Nanobody design against a Deinococcus PsbP-domain protein

The target is a PsbP C-terminal domain-containing protein from Deinococcus.

Target sequence: MKTETPALTTRLLRVPLLLAPLVLAPLAQAAGTVRVSDPKLPFSVTLPSSWVGVNFKDGLSGVSLASQAKSPAALMRFTFIPKQGKTLNLKSEFMGFEQAVRQGGATLKLVSEKPATYGGVGGLTHTYDLTQKGKTLRMQIWFGNGSKNFYNFQLTDQSSTFAKRQPQFTAALASVKFK

Starting nanobody, numbered sequentially rather than by an antibody scheme: QVQLQESGGGLVQAGGSLRLSCAASGGLFGAYAMAWFRQAPGKAREFAAGINANGSSTDYEDSVKGRFTISRDNAKNTMYLQMNSLKPEDTAVYYCAARFNFWLPSDNPRELFHYWGKGTQVTVSS

The predicted pose of the binder on its target:
Amino acid sequence: MKTETPALTTRLLRVPLLLAPLVLAPLAQAAGTVRVSDPKLPFSVTLPSSWVGVNFKDGLSGVSLASQAKSPAALMRFTFIPKQGKTLNLKSEFMGFEQAVRQGGATLKLVSEKPATYGGVGGLTHTYDLTQKGKTLRMQIWFGNGSKNFYNFQLTDQSSTFAKRQPQFTAALASVKFK
Amino acid sequence: QVQLQESGGGLVQAGGSLRLSCAASGGLFGAYAMAWFRQAPGKAREFAAGINANGSSTDYEDSVKGRFTISRDNAKNTMYLQMNSLKPEDTAVYYCAARFNFWLPSDNPRELFHYWGKGTQVTVSS
Repeated sequence: MKTETPALTTRLLRVPLLLAPLVLAPLAQAAGTVRVSDPKLPFSVTLPSSWVGVNFKDGLSGVSLASQAKSPAALMRFTFIPKQGKTLNLKSEFMGFEQAVRQGGATLKLVSEKPATYGGVGGLTHTYDLTQKGKTLRMQIWFGNGSKNFYNFQLTDQSSTFAKRQPQFTAALASVKFK
Repeated sequence: QVQLQESGGGLVQAGGSLRLSCAASGGLFGAYAMAWFRQAPGKAREFAAGINANGSSTDYEDSVKGRFTISRDNAKNTMYLQMNSLKPEDTAVYYCAARFNFWLPSDNPRELFHYWGKGTQVTVSS
């Protein structure tokens, strides 16, 4: 009667040692990043260094990146607008965005709405599926309600590749420090 | 959400000048690209001038280039159109328009304006 042997015969069930690679995955993603900090930005953020800077020439203040120089590419934007003392309703800002996209002829579906706080700034995240001209995109947009600024941080990609890019955006959001 | 109100239209002799203003309310003005469109009697509405969100880049239809100047003052939530050397052909209803630039790039930056004012009449007499 050797029933008290402490799991010696159950070593086959103890193969979870190889299941702790989650610690290694963050290190691999942290490699190949750059800290962006500029006196003209009201925040600093850590971004993938393999992405390339983009100037949309739209006059918005912030940092914009593409996953590669050629289309199709994922787009990551970190922009801000001074509030000038105005009080904002983030749901109303999203409703305005949705109306504008639909007026442009795109089909837009809200996938989720979640409160989210980054760097101590509270906000609201919307994820959308967007279809236009046979292309299917996913957008994750965080509107942040800072004391002095409205923030718009977003990731846009083809729906089929969005999940591959989302961890880089999540890491960037987690790294944000507001000044 | 943004609401737009034009002012400054009127009657002017050919060769004269007018300055149009577009006041914005109900949103963050600095988030929008802005434009002036015009509609002459019996014609389609057409782009006249555009300006990006911080004013660093402007765009003009050929027929007004060199005579019209678009500008904006984001601290005052106002866009302007200075119209010099006016011609009878400039007679039109002038509309200010806004596009929210946090969304998608446009295939045609002179199109896809989502918010419109009610217009102001400009009449240029000989």

All structures and effects described here are computed, and none comes from experiment.

Round 1. The substitution G30V makes the nanobody far less likely to bind, by the model. In the starting design, G30 of CDR1 only grazes target residues L60 and I81, and with valine there the complex can no longer be modelled reliably. Glycine has no side chain and adopts backbone angles that are costly for other residues. Valine may therefore crowd the site or distort the loop.

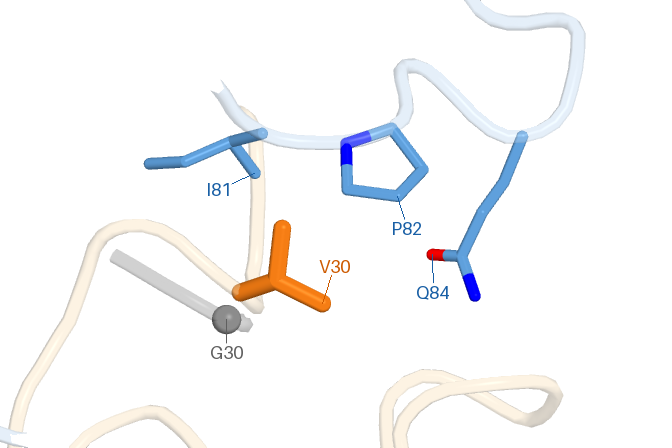
G30V near target I81, P82 and Q84, with the old residue in gray, the new side chain in orange and the target's residues in blue. Each close-up shows one of several predicted models, with close polar atoms joined by dashes; some don't hold up in repeat predictions, and the text doesn't count them.

Round 2. P105M, in CDR3, is computed to be unfavorable. The proline rests against target F56, whereas the methionine finds no lasting partner on the target. A proline ring offers a compact surface to an aromatic side chain and also restrains its own backbone. The flexible methionine probably gives up both advantages, although it too is nonpolar.

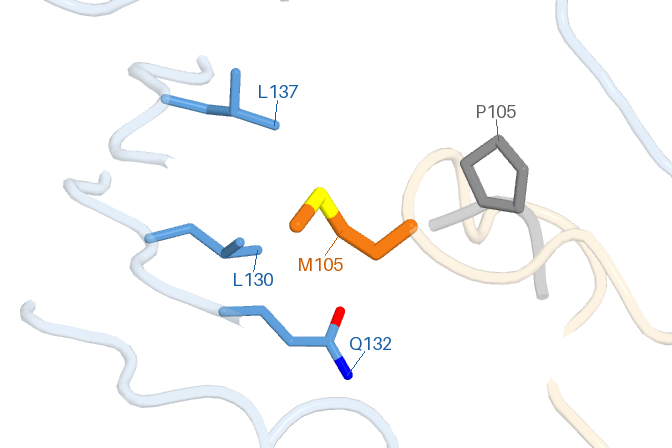
P105M with target L130, Q132 and L137, the old binder laid onto the new pose.

Round 3. With N101S in CDR3, the predicted likelihood of binding is essentially unchanged. The asparagine lies against target D58 and L60, and the shorter serine keeps only L60. Elsewhere, binder L28 gains a contact with target K86. The asparagine's amide thus seems to contribute little that a smaller polar group cannot. The starting design remains the parent sequence, the best so far and the one on which the next round builds.

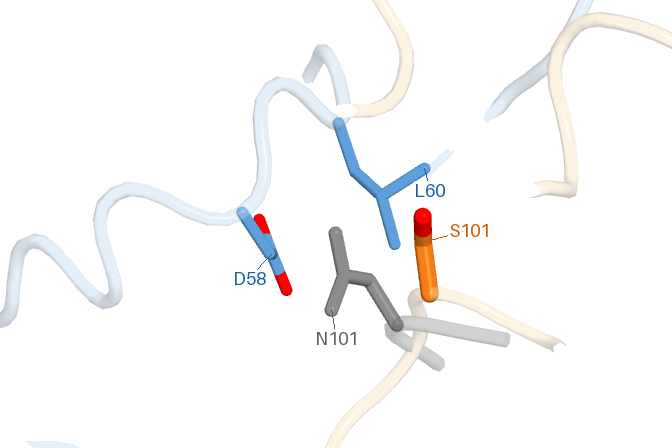
N101S beside target D58 and L60.

Round 4. L28V and S56D together are computed to be strongly unfavorable, and the variant has no dependable placement on the target. In the parent sequence, L28 of CDR1 nestles among target I81, K83, L88 and F150, while S56 of CDR2 just brushes target G59. Valine shortens the reach into a largely hydrophobic patch, and aspartate brings a negative charge toward the loop that carries target D58. Either could be responsible, and this round cannot separate them.

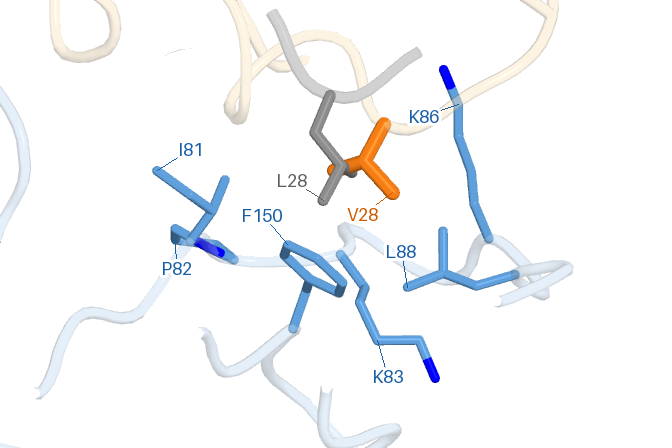
L28V among target I81, P82, K83, K86, L88 and F150.

Round 5. A nanobody carrying S57R and F102G is much less likely to bind, by the model. Binder S57, in CDR2, has only a marginal contact with target K57. F102, in CDR3, sets its ring against target F150 and hydrogen-bonds through its backbone to target Q154. After the substitutions, no credible complex emerges. Removing the ring is the more obvious suspect, but placing an arginine near a lysine could also contribute.

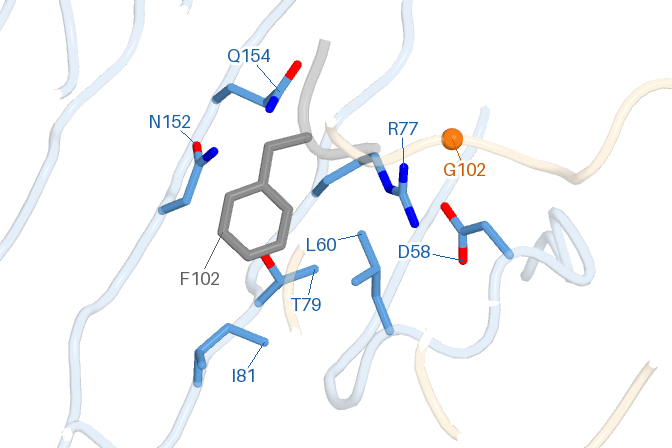
F102G with target D58, L60, R77, T79, I81, N152 and Q154, the variant laid onto the earlier design's pose.

Round 6. A53L is computed to be highly unfavorable and leaves the binding geometry uncertain. A53 of CDR2 makes a backbone-to-backbone hydrogen bond with target D58 and sits against target G59. Its binder neighbors N52 and N54 hydrogen-bond to the backbone of the same target loop. Such bonds require the chains to approach closely, so a leucine plausibly takes up more room than the arrangement allows.

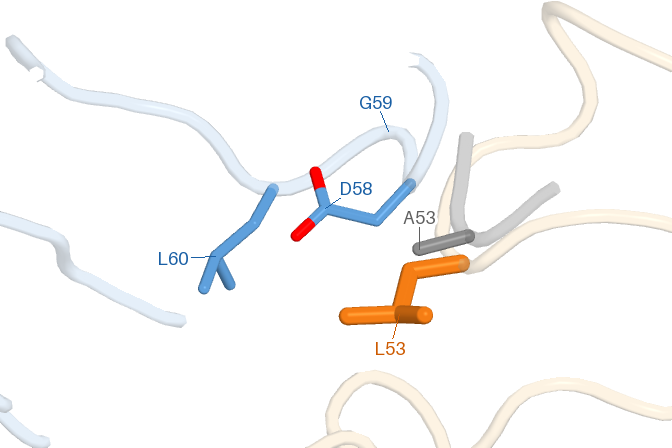
A53L next to target D58, G59 and L60.

Round 7. By the model, the pair L28T and F102W leaves the nanobody far less likely to bind. The contacts of binder L28 with the patch around target I81, and of binder F102 with target F150 and Q154, give way to a complex too uncertain to interpret. Threonine is shorter and more polar than leucine, a poor match in principle for hydrophobic neighbors. Tryptophan remains aromatic but needs more space than phenylalanine. The result belongs to the pair and condemns neither substitution alone.

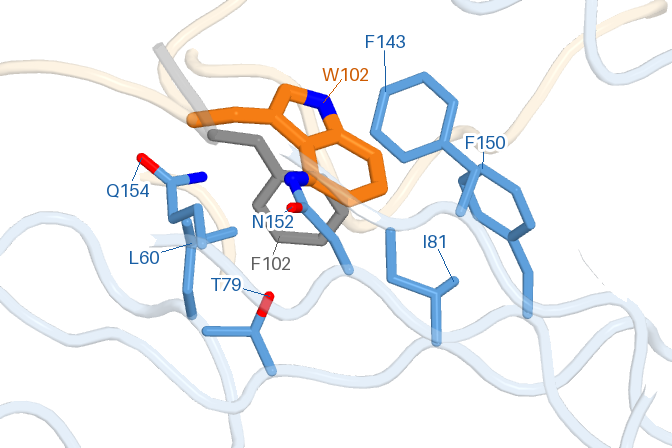
F102W among target L60, T79, I81, F143, F150, N152 and Q154.

Round 8. For G30Y, the computed effect is severely unfavorable. The glycine's faint contact with target L60 and I81 is not built upon, and the model again fails to settle on a complex. Both a branched aliphatic residue and a large aromatic one have now fared badly here, which suggests that the position needs glycine's small size or its backbone freedom.

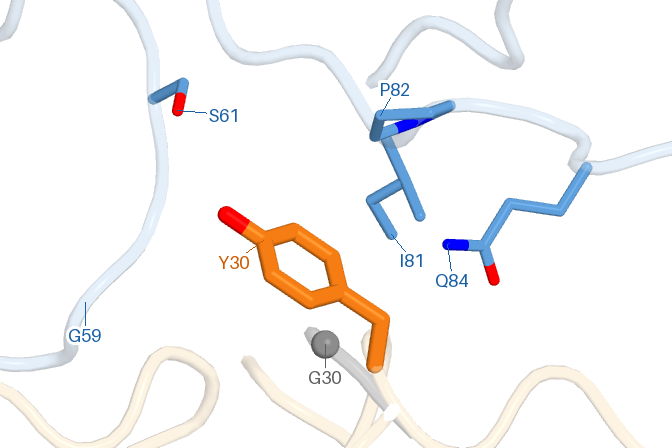
G30Y with target G59, S61, I81, P82 and Q84.

Round 9. L28P sharply lowers the modelled likelihood of binding, and no trustworthy arrangement of the two proteins remains. Proline cannot extend as leucine does toward target I81, L88 and F150. It also constrains the backbone beside binder G27, which hydrogen-bonds to target K86. This substitution is made alone, so it shows that position 28 is sensitive, though lost packing and a distorted loop are both possible causes.

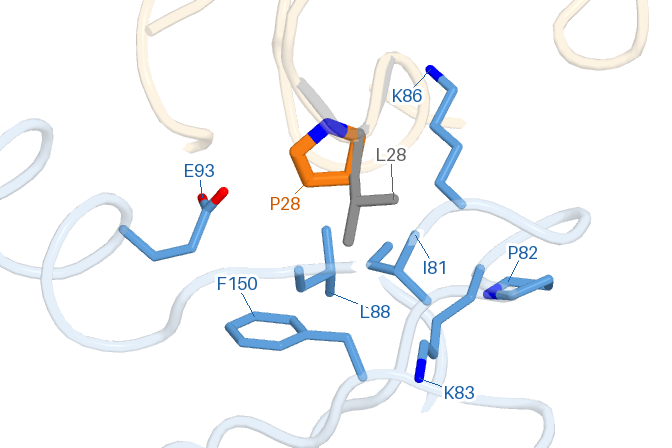
L28P with target I81, P82, K83, K86, L88, E93 and F150, the variant laid onto the earlier design's pose.

Round 10. The combination of N101L and F102W is computed to be favorable and becomes the new parent sequence. L101 keeps the asparagine's partners, target D58 and L60, but presents a nonpolar surface better matched to L60. W102 gives up the backbone hydrogen bond to target Q154, retains target F150 and spreads onto target L60, I81, F143 and N152. The larger ring appears to fill a mostly hydrophobic site more completely, although neither substitution is tested alone. Tryptophan is evidently acceptable here, so the outcome of round 7 probably reflects L28T or the absence of L101.

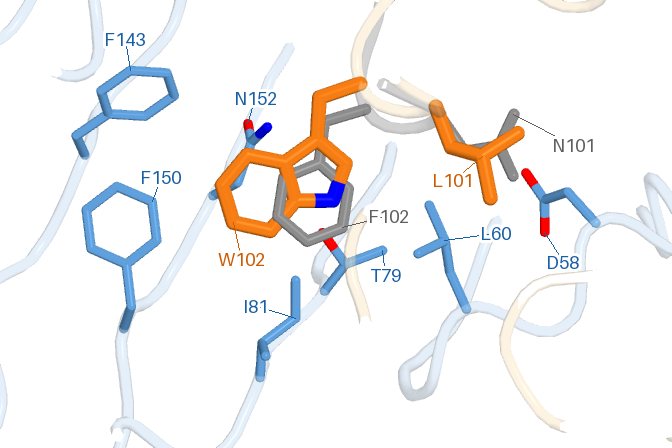
F102W and N101L with target D58, L60, T79, I81, F143, F150 and N152.

Round 11. Adding F100Y makes the nanobody more likely to bind, by the model, and the substitution is carried forward. Both the old and the new ring in CDR3 lie against F97 and A100 of a target helix, and binder W103 now also reaches target G104. The added hydroxyl has no identified hydrogen-bond partner. A subtle reseating of the loop may be involved, but the contacts do not fully explain the gain.

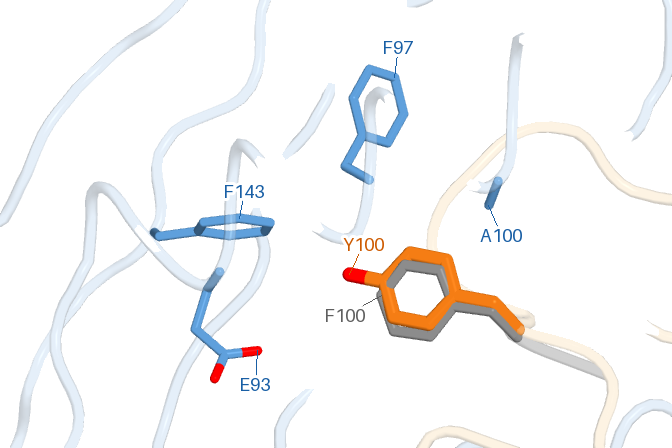
F100Y near target E93, F97, A100 and F143.

Round 12. Made on this new parent sequence, L28A with N108A is computed to be unfavorable. Leucine's packing with target I81, L88 and F150 dwindles to a slight touch between the alanine and target I81, L88 and E93. Position 108, in CDR3, has no persistent target contact before or after. The nanobody also shifts: its W102 loses target L60 and F80, and its framework residue N74 loses a backbone hydrogen bond to target Q84. New interactions do not compensate, among them binder A53 with target L60, binder W103 with target L130, and a backbone hydrogen bond from W102 to target Q154. The pattern suggests that L28 helps hold the nanobody in position, though an indirect effect of N108A cannot be excluded.

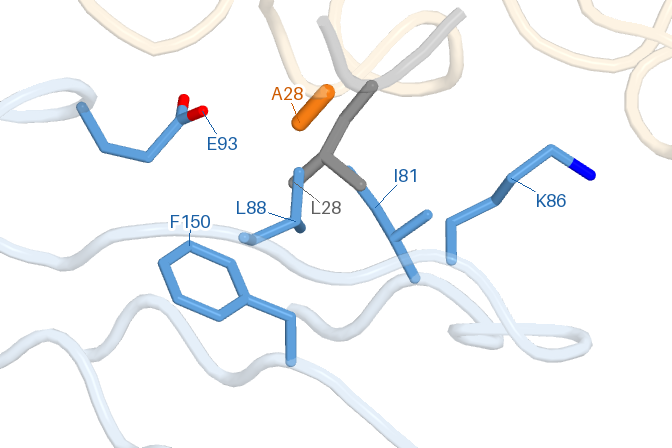
L28A with target I81, K86, L88, E93 and F150.

Round 13. L112F and H114Y, both in CDR3, are together computed to be about neutral, and the parent sequence stays. L112 only skims target G104, and phenylalanine makes no consistent contact. H114 touches target A100 and Q103 and hydrogen-bonds to the backbone of that A100. Tyrosine moves the bond to the backbone of target Q103 and lies against Q103 and G104. Meanwhile, binder W103 exchanges target G104 for L130 and M139, binder W102 loses target F80, and binder L104 loses target M139. The gains and losses appear to cancel.

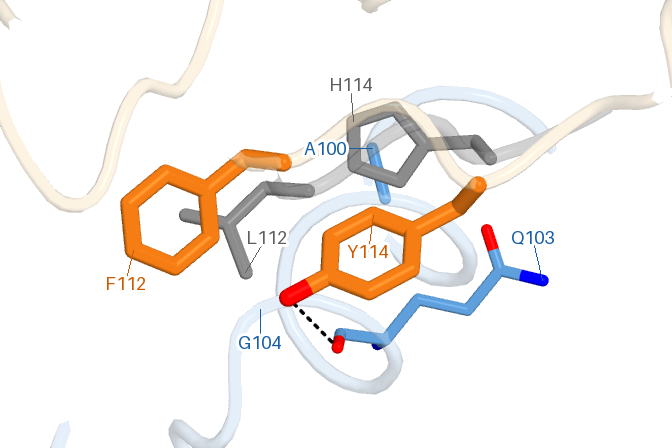
H114Y and L112F beside target A100, Q103 and G104.

Round 14. L101R is computed to be strongly unfavorable. The arginine keeps target L60 but loses target D58, so the salt bridge that their charges might suggest does not appear. Binder W102, W103 and L104 also lose target F80, G104 and M139, respectively. Those same losses are tolerated in round 13, and serine does without D58 in round 3, so the contacts alone do not account for the drop. More likely, a long, charged side chain is hard to accommodate beside this hydrophobic site.

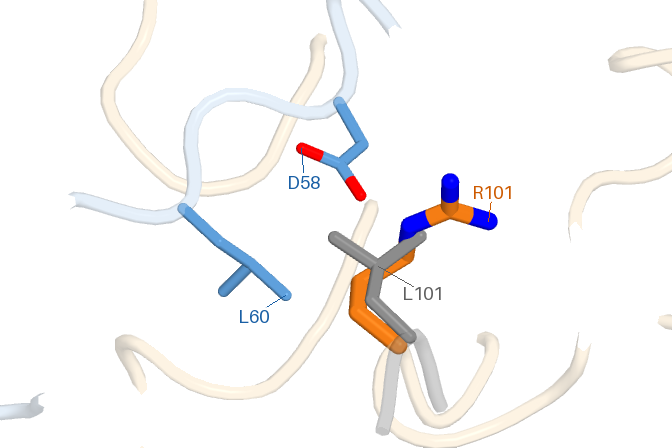
L101R beside target D58 and L60.

Round 15. After D107N, the nanobody is about as likely to bind as before, by the model, and the substitution is not kept. The CDR3 aspartate has only a glancing contact with target R11, and the asparagine has no stable one. Removing the charge costs little, which suggests that any attraction to R11 is peripheral.

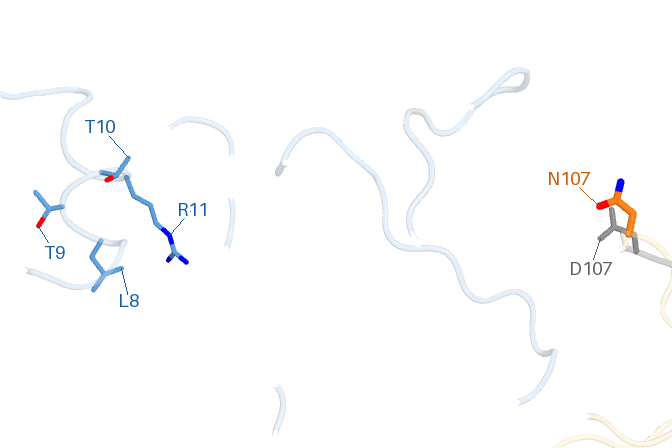
D107N near target L8, T9, T10 and R11.

The best design is the one from round 11, carrying F100Y, N101L and F102W. It is far more likely to bind than the starting nanobody, by the model, and its interface is predicted with confidence.

Final sequence: QVQLQESGGGLVQAGGSLRLSCAASGGLFGAYAMAWFRQAPGKAREFAAGINANGSSTDYEDSVKGRFTISRDNAKNTMYLQMNSLKPEDTAVYYCAARYLWWLPSDNPRELFHYWGKGTQVTVSS

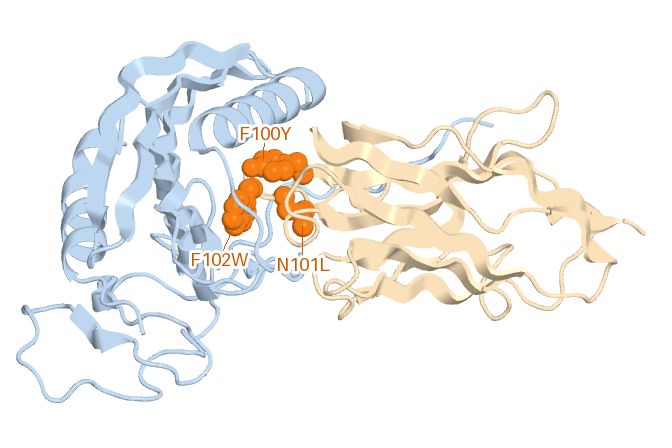
The whole final complex, with the target in pale blue, the binder in pale orange and the side chains that differ from the start as orange spheres.

For this target, the predictions favor a hydrophobic, aromatic-rich CDR3. Tyrosine at binder position 100 covers target F97 and A100. Leucine at 101 works together with tryptophan at 102, which meets target L60, F80, I81, F143, F150 and N152 and, in the final model, hydrogen-bonds to target T79. Binder W103 and L104, never varied, extend the surface to target F97, V101, G104, L137 and M139. Proline is preferred to methionine at 105, against target F56 and L75. At the edge, binder H114 and Y115 hydrogen-bond to the target helix, and the substitutions tried at 107, 112 and 114 make little net difference.

In the other loops, the predictions favor leucine at binder position 28, against target I81, L88 and F150, along with glycine at 30. They also favor alanine at 53, where CDR2 hydrogen-bonds closely to the target backbone from K57 to G59. They argue against bulk at 30 or 53, arginine at 101 and proline at 28. Shortening the side chain at 28 or removing the ring at 102 also looks costly, though that evidence comes from paired substitutions.